Nanobody variants against a bacterial YgiT-type zinc finger protein

Target, a YgiT-type zinc finger protein: MKHICPNCEKITNVQHIKTDEDITIKGKRINVPVEYYRCLECGGEFDDPKSNHDPLAIAYKEYRRSHATGPV

Starting nanobody (VHH), numbered sequentially along the chain: QVQLQESGGGLVQAGGSLRLSCAASEHTDSIKALGWFRQAPGKEREFVAAIYLRDDSTYYADSVKGRFTISRDNAKRTQYLQMSSLKPEDTAVYYCAAGGIGGRWTSPSGYQYWGQGTQVTVSS

All structures and binding changes are computed rather than measured, and reflect how a predictive model rates each variant's interface.

1. Mutating S to K at position 30, in the binder's CDR1, gives a variant that ranks lower than the starting design. A small hydroxyl side chain becomes a long, positively charged one. Neither nanobody is placed reliably on the target, so contacts cannot explain the difference. The starting design remains the incumbent, the design on which the next variant is built.

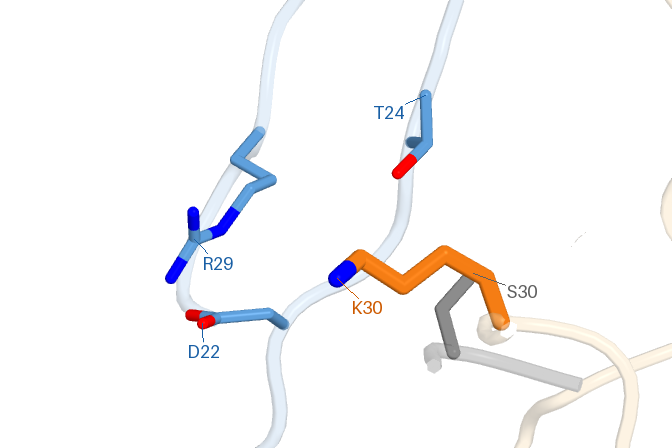
S to K at binder position 30, with the old side chain in gray, the new one in orange and target residues D22, T24 and R29 in blue. The close-ups each come from a single predicted structure, whose polar contacts are dashed; the description keeps to bonds found in a majority of the models.

2. Two CDR3 mutations, G to I at position 103 and Q to I at position 112, make a poorer predicted binder. Both add branched hydrophobic side chains, one replacing a flexible glycine and the other a polar amide. The binding mode stays uncertain, and the effects of the two cannot be separated.

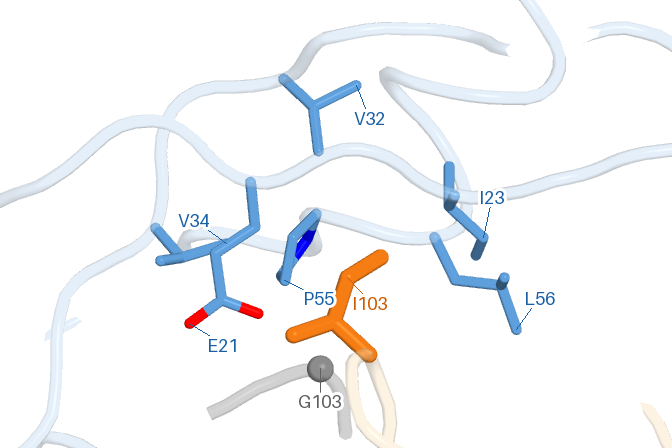
G to I at binder position 103, with the old binder laid onto the new pose and target residues E21, I23, V32, V34, P55 and L56.

3. With I to M at position 101 and R to H at position 104, predicted affinity is lower. CDR3 trades a branched hydrophobic residue for a more flexible one, and a long cation for a shorter, mostly neutral ring. There are no dependable contacts to compare before or after.

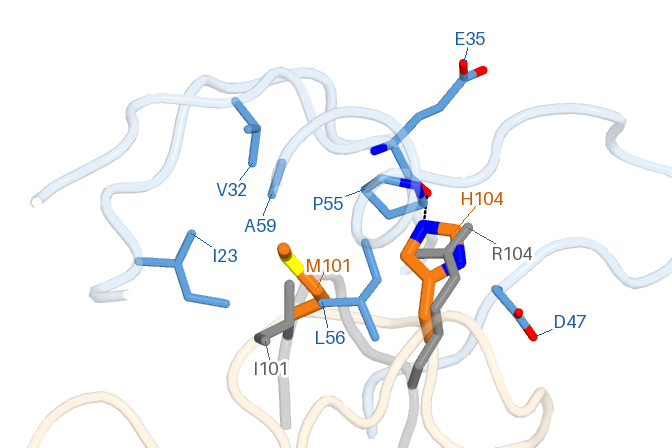
I to M at binder position 101 and R to H at position 104, with target residues including I23, D47, P55 and L56.

4. The variant carrying S to Q at position 57 ranks about level with the incumbent. A longer polar side chain in CDR2 leaves the nanobody's placement unresolved, and the mutation is not kept.

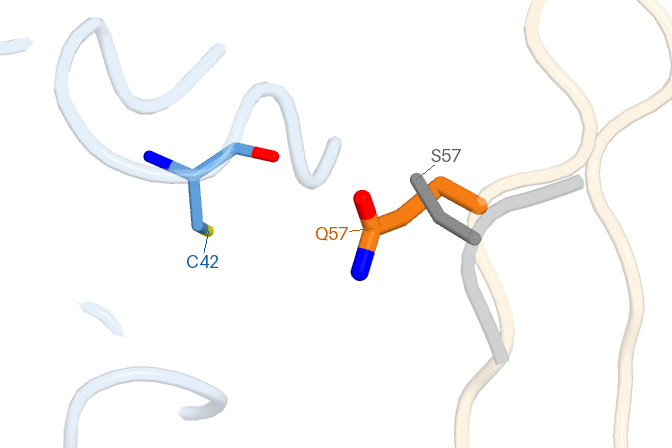
S to Q at binder position 57, shown with target C42.

5. Changing S to W at position 109 lowers predicted affinity. Tryptophan offers a broad surface for burial, but adding it at this point in CDR3 produces no well-defined complex, so the cause of the decline is unclear.

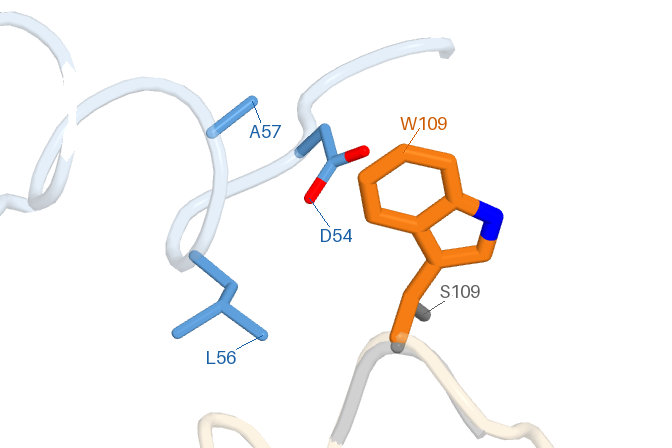
S to W at binder position 109, with target residues D54, L56 and A57.

6. Combining S to T at position 30 with Y to F at position 59 yields a better predicted binder, which becomes the incumbent. The nanobody now has a credible position on the target. In CDR1, T30 rests against target D22 and I23 and hydrogen-bonds to target T24, while F59 in CDR2 lies against target N7 and G44. Threonine keeps a hydroxyl and adds a methyl group for packing, and phenylalanine may fit beside the target's glycine more easily without tyrosine's hydroxyl. Either mutation, or both, could account for the gain.

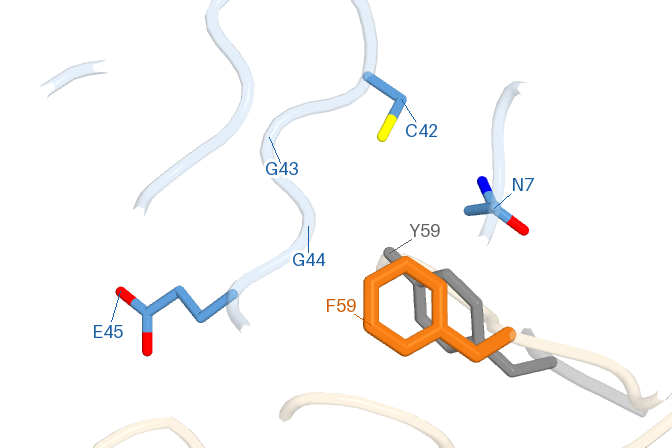
Y to F at binder position 59, with target residues N7, C42, G43, G44 and E45.

7. A variant with Y to K at position 52 and Y to R at position 111 ranks far lower. In the incumbent, Y52 of CDR2 only grazes target R38 and E45, and Y111 of CDR3 just reaches target L56. With both replaced, the complex is no longer well defined. The new positive charges may be poorly suited to the neighborhood of target R38 and the hydrophobic L56, despite the acidic E45 nearby.

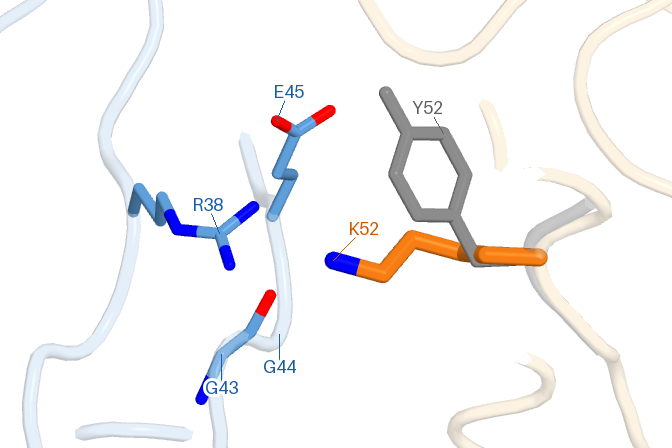
Y to K at binder position 52, with the variant laid onto the earlier design's pose beside target R38, G43, G44 and E45.

8. At the same sites, Y to L at position 52 and Y to M at position 111 give a far higher predicted affinity, and both are carried forward. Their own contacts remain marginal: L52 brushes target G43 and E45, and M111 brushes target L56. Elsewhere, binder T30 gains a hydrogen bond to the backbone of target T24, while binder G103 loses its backbone-to-backbone hydrogen bond with target F46. These shifts do not readily explain so large a gain. One possibility is that smaller, uncharged side chains let the surrounding loops settle more favorably.

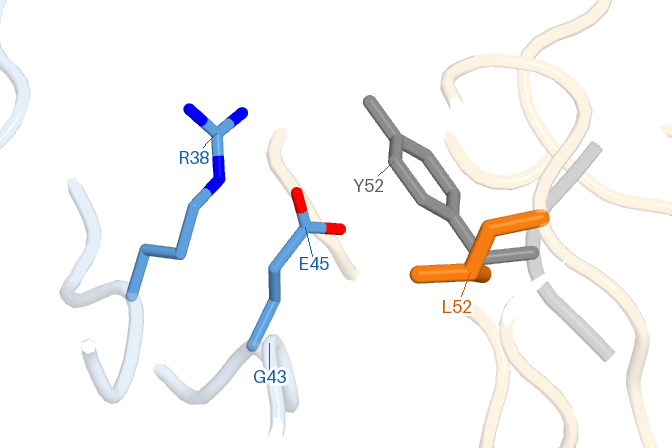
Y to L at binder position 52, with target residues R38, G43 and E45.

9. Mutating Q to Y at position 112 makes a poorer predicted binder than the new incumbent. Binder Q112 hydrogen-bonds to the backbone of target T24 and leans on target L56 and Y60. The tyrosine contacts target I23 and L56 but makes no such bond. Nearby, binder I101 gives up target E21 and V34 for V32, and binder K32 comes against target E21. The ring appears not to repay the loss of the amide's hydrogen bond and the disturbance to neighboring packing.

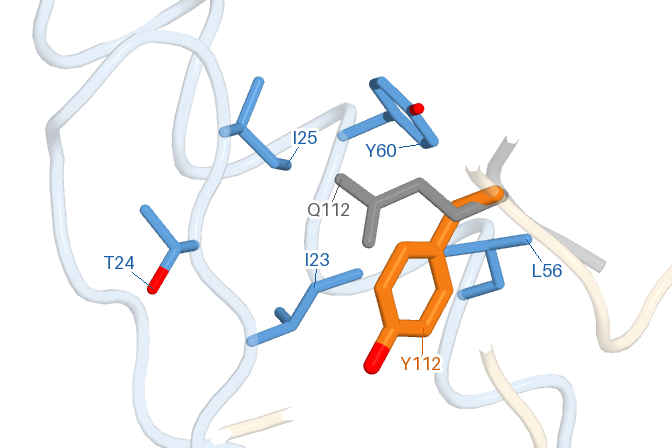
Q to Y at binder position 112, with target residues I23, T24, I25, L56 and Y60.

10. The pairing of I to M at position 101 and R to Y at position 104 ranks far below the incumbent. Binder I101 sits in a largely hydrophobic patch formed by target E21, I23, V34, P55 and L56. Binder R104 lies along target D47 and P55 and forms a salt bridge with D47. The variant has no reliable binding mode. Tyrosine cannot supply that charge pair, which is a plausible cause, although the methionine may also contribute.

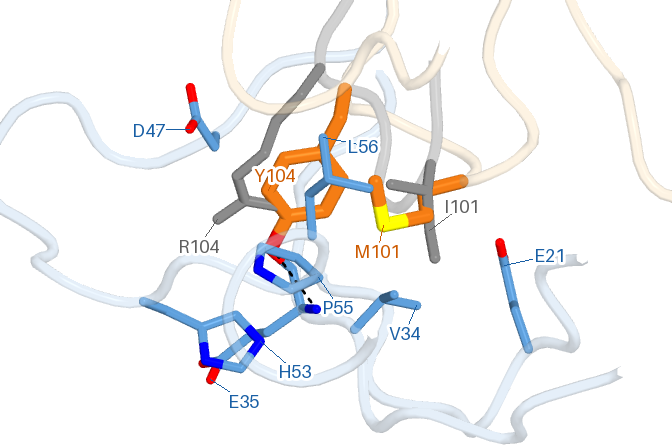
I to M at binder position 101 and R to Y at position 104, with target residues including E21, V34, D47, P55 and L56.

11. With I to R at position 101 and W to F at position 105, predicted affinity is much lower, and the nanobody's placement becomes uncertain. In the incumbent, W105 covers target G44 and E45 and hydrogen-bonds to E45. Phenylalanine is smaller and lacks the indole's hydrogen-bond donor, while arginine brings a charge to the mostly nonpolar patch that I101 occupies. Either change could be costly.

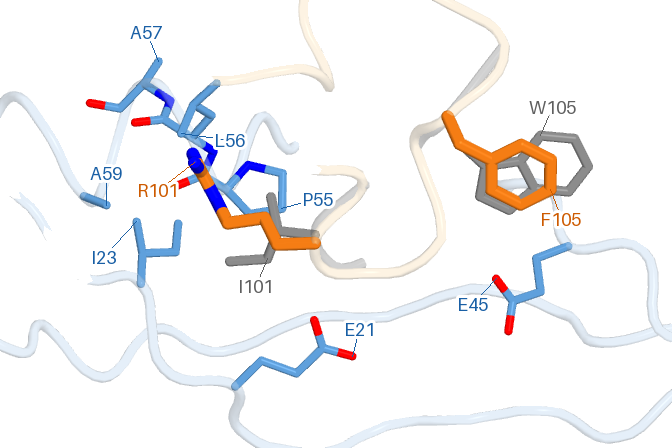
I to R at binder position 101 and W to F at position 105, laid onto the earlier design's pose, with target residues including E21, I23, E45 and L56.

12. Restoring two starting residues, T to S at position 30 and L to Y at position 52, produces a far poorer predicted binder. Binder S30 still touches target I23, but lacks threonine's contact with target D22 and its hydrogen bonding to target T24. Binder Y52 makes only glancing contact with target E45. The losses spread: the salt bridge between binder D29 and target R29 disappears, and binder F59 no longer meets target C42 and G43. Because F59 and M111 are retained, the result suggests that T30, L52 or both help seat the CDR1 and CDR2 loops.

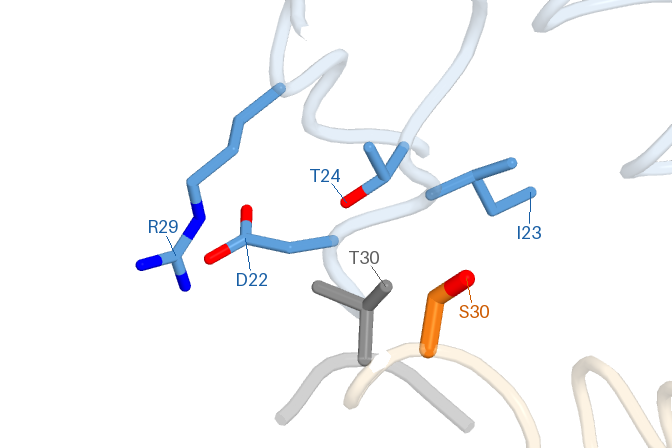
T to S at binder position 30, with target residues D22, I23, T24 and R29.

13. The variant with F to N at position 59 and Y to F at position 113 ranks far lower. In the incumbent, F59 spreads across target N7, C42, G43 and G44, and Y113 hydrogen-bonds to the backbone of target T24. The mutations remove the ring from the first site and the hydroxyl from the second, and no trustworthy complex remains. Lost packing and lost hydrogen bonding are both reasonable explanations.

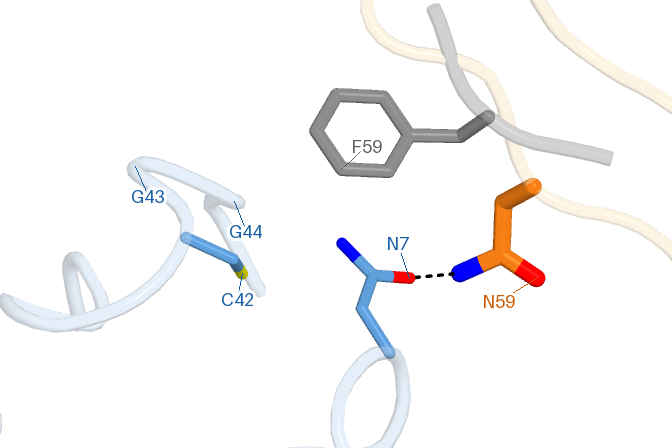
F to N at binder position 59, with target residues N7, C42, G43 and G44.

14. Changing I to Y at position 101 raises predicted affinity, and this variant becomes the incumbent. Where isoleucine touches target E21, I23, V34, P55 and L56, tyrosine keeps only I23 and L56. Binder K32 now meets target E21, and binder L52 sits more firmly against target E45. Binder T30, however, loses target I23 and its bond to the backbone of target T24. The gain belongs to this single mutation, but the contacts do not clearly explain it. The ring may suit the two aliphatic target side chains while allowing a favorable adjustment of the other loops.

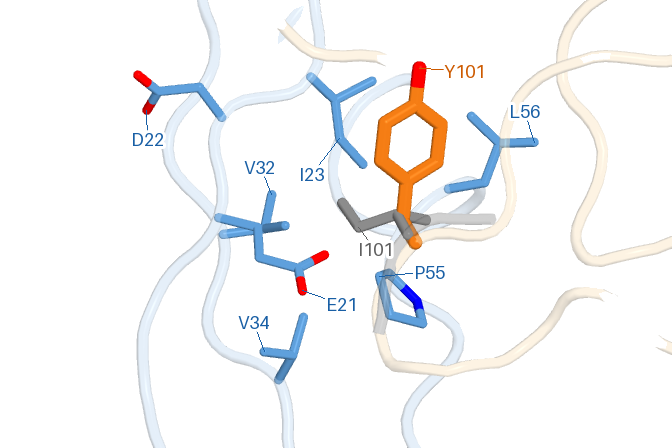
I to Y at binder position 101, with target residues including E21, I23, V34, P55 and L56.

15. Introducing L to P at position 52 and G to P at position 110 makes a much poorer predicted binder. Beforehand, L52 rests on target E45 and G110 lies just within reach of target L56. Afterward, the nanobody cannot be positioned with confidence. Proline restricts the backbone and removes its amide hydrogen, so distortion of CDR2, CDR3 or both may matter more than the modest contacts at stake.

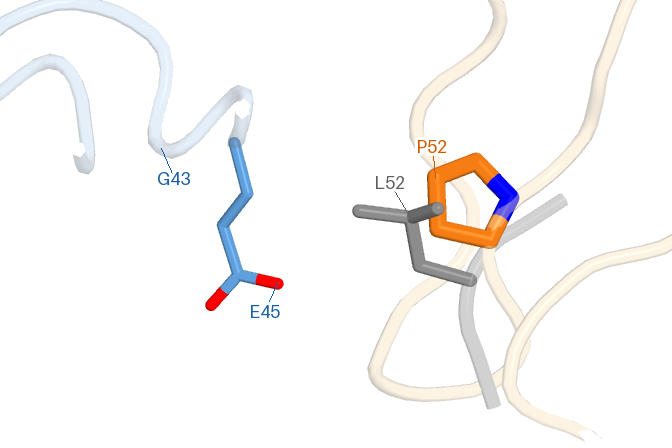
L to P at binder position 52, with target residues G43 and E45.

16. After mutation of G to R at position 102, the design ranks far lower. The backbone of binder G102 hydrogen-bonds to target E21, whereas the arginine variant has no settled binding mode. Although arginine could in principle pair with that glutamate, this stretch of CDR3 probably depends on glycine's small size or flexibility to approach the target.

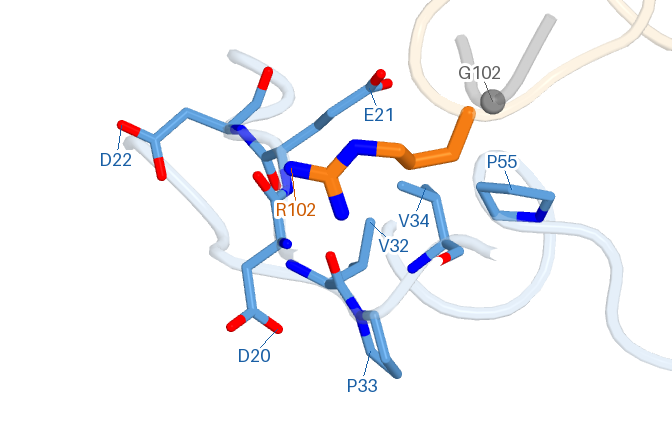
G to R at binder position 102, laid onto the earlier design's pose, with target residues including D20, E21, D22, V34 and P55.

Variant 14 is the best design overall, ranking far higher than the start and forming a confidently predicted interface. It carries S to T at position 30, Y to L at position 52, Y to F at position 59, I to Y at position 101 and Y to M at position 111.

Final sequence: QVQLQESGGGLVQAGGSLRLSCAASEHTDTIKALGWFRQAPGKEREFVAAILLRDDSTFYADSVKGRFTISRDNAKRTQYLQMSSLKPEDTAVYYCAAGGYGGRWTSPSGMQYWGQGTQVTVSS

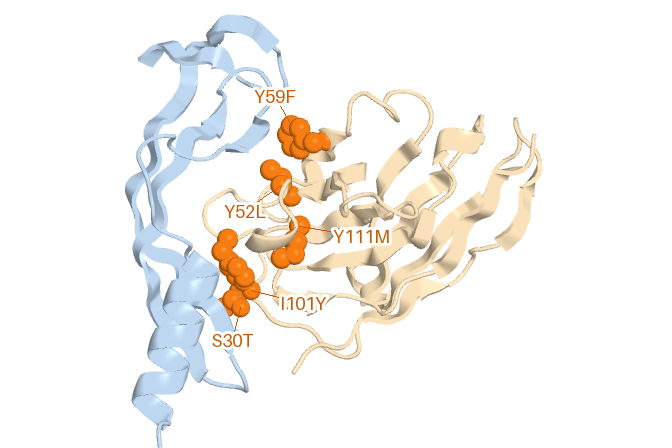
The final complex, with the target in pale blue, the binder in pale orange and the side chains that differ from the start as orange spheres.

The predictions favor a binder that combines hydrogen bonding around target T24 with nonpolar packing on two patches. Binder T30, Q112 and Y113 supply the hydroxyl and amide groups for T24. A tyrosine at binder position 101 lies against target I23 and L56, and a phenylalanine at position 59 covers target N7 and C42 to G44. Beside it, the indole of binder W105 packs against target G44 and E45, and the residue hydrogen-bonds to E45. Salt bridges join binder D29 to target R29, binder R54 to target E45 and binder R104 to target D47. At binder positions 52 and 111, leucine and methionine are preferred as a pair over tyrosines.

The same predictions disfavor a positively charged pair at binder positions 52 and 111, prolines together at 52 and 110, arginine in place of G102 and tyrosine in place of Q112. They also argue for preserving the ring of F59, the charge of R104 and the hydrogen-bond donors of W105 and Y113, although each of these was removed only alongside another mutation. Like charges remain close at binder R54 and target R38, and at binder D62 and target E9, and the effect of relieving them is untested.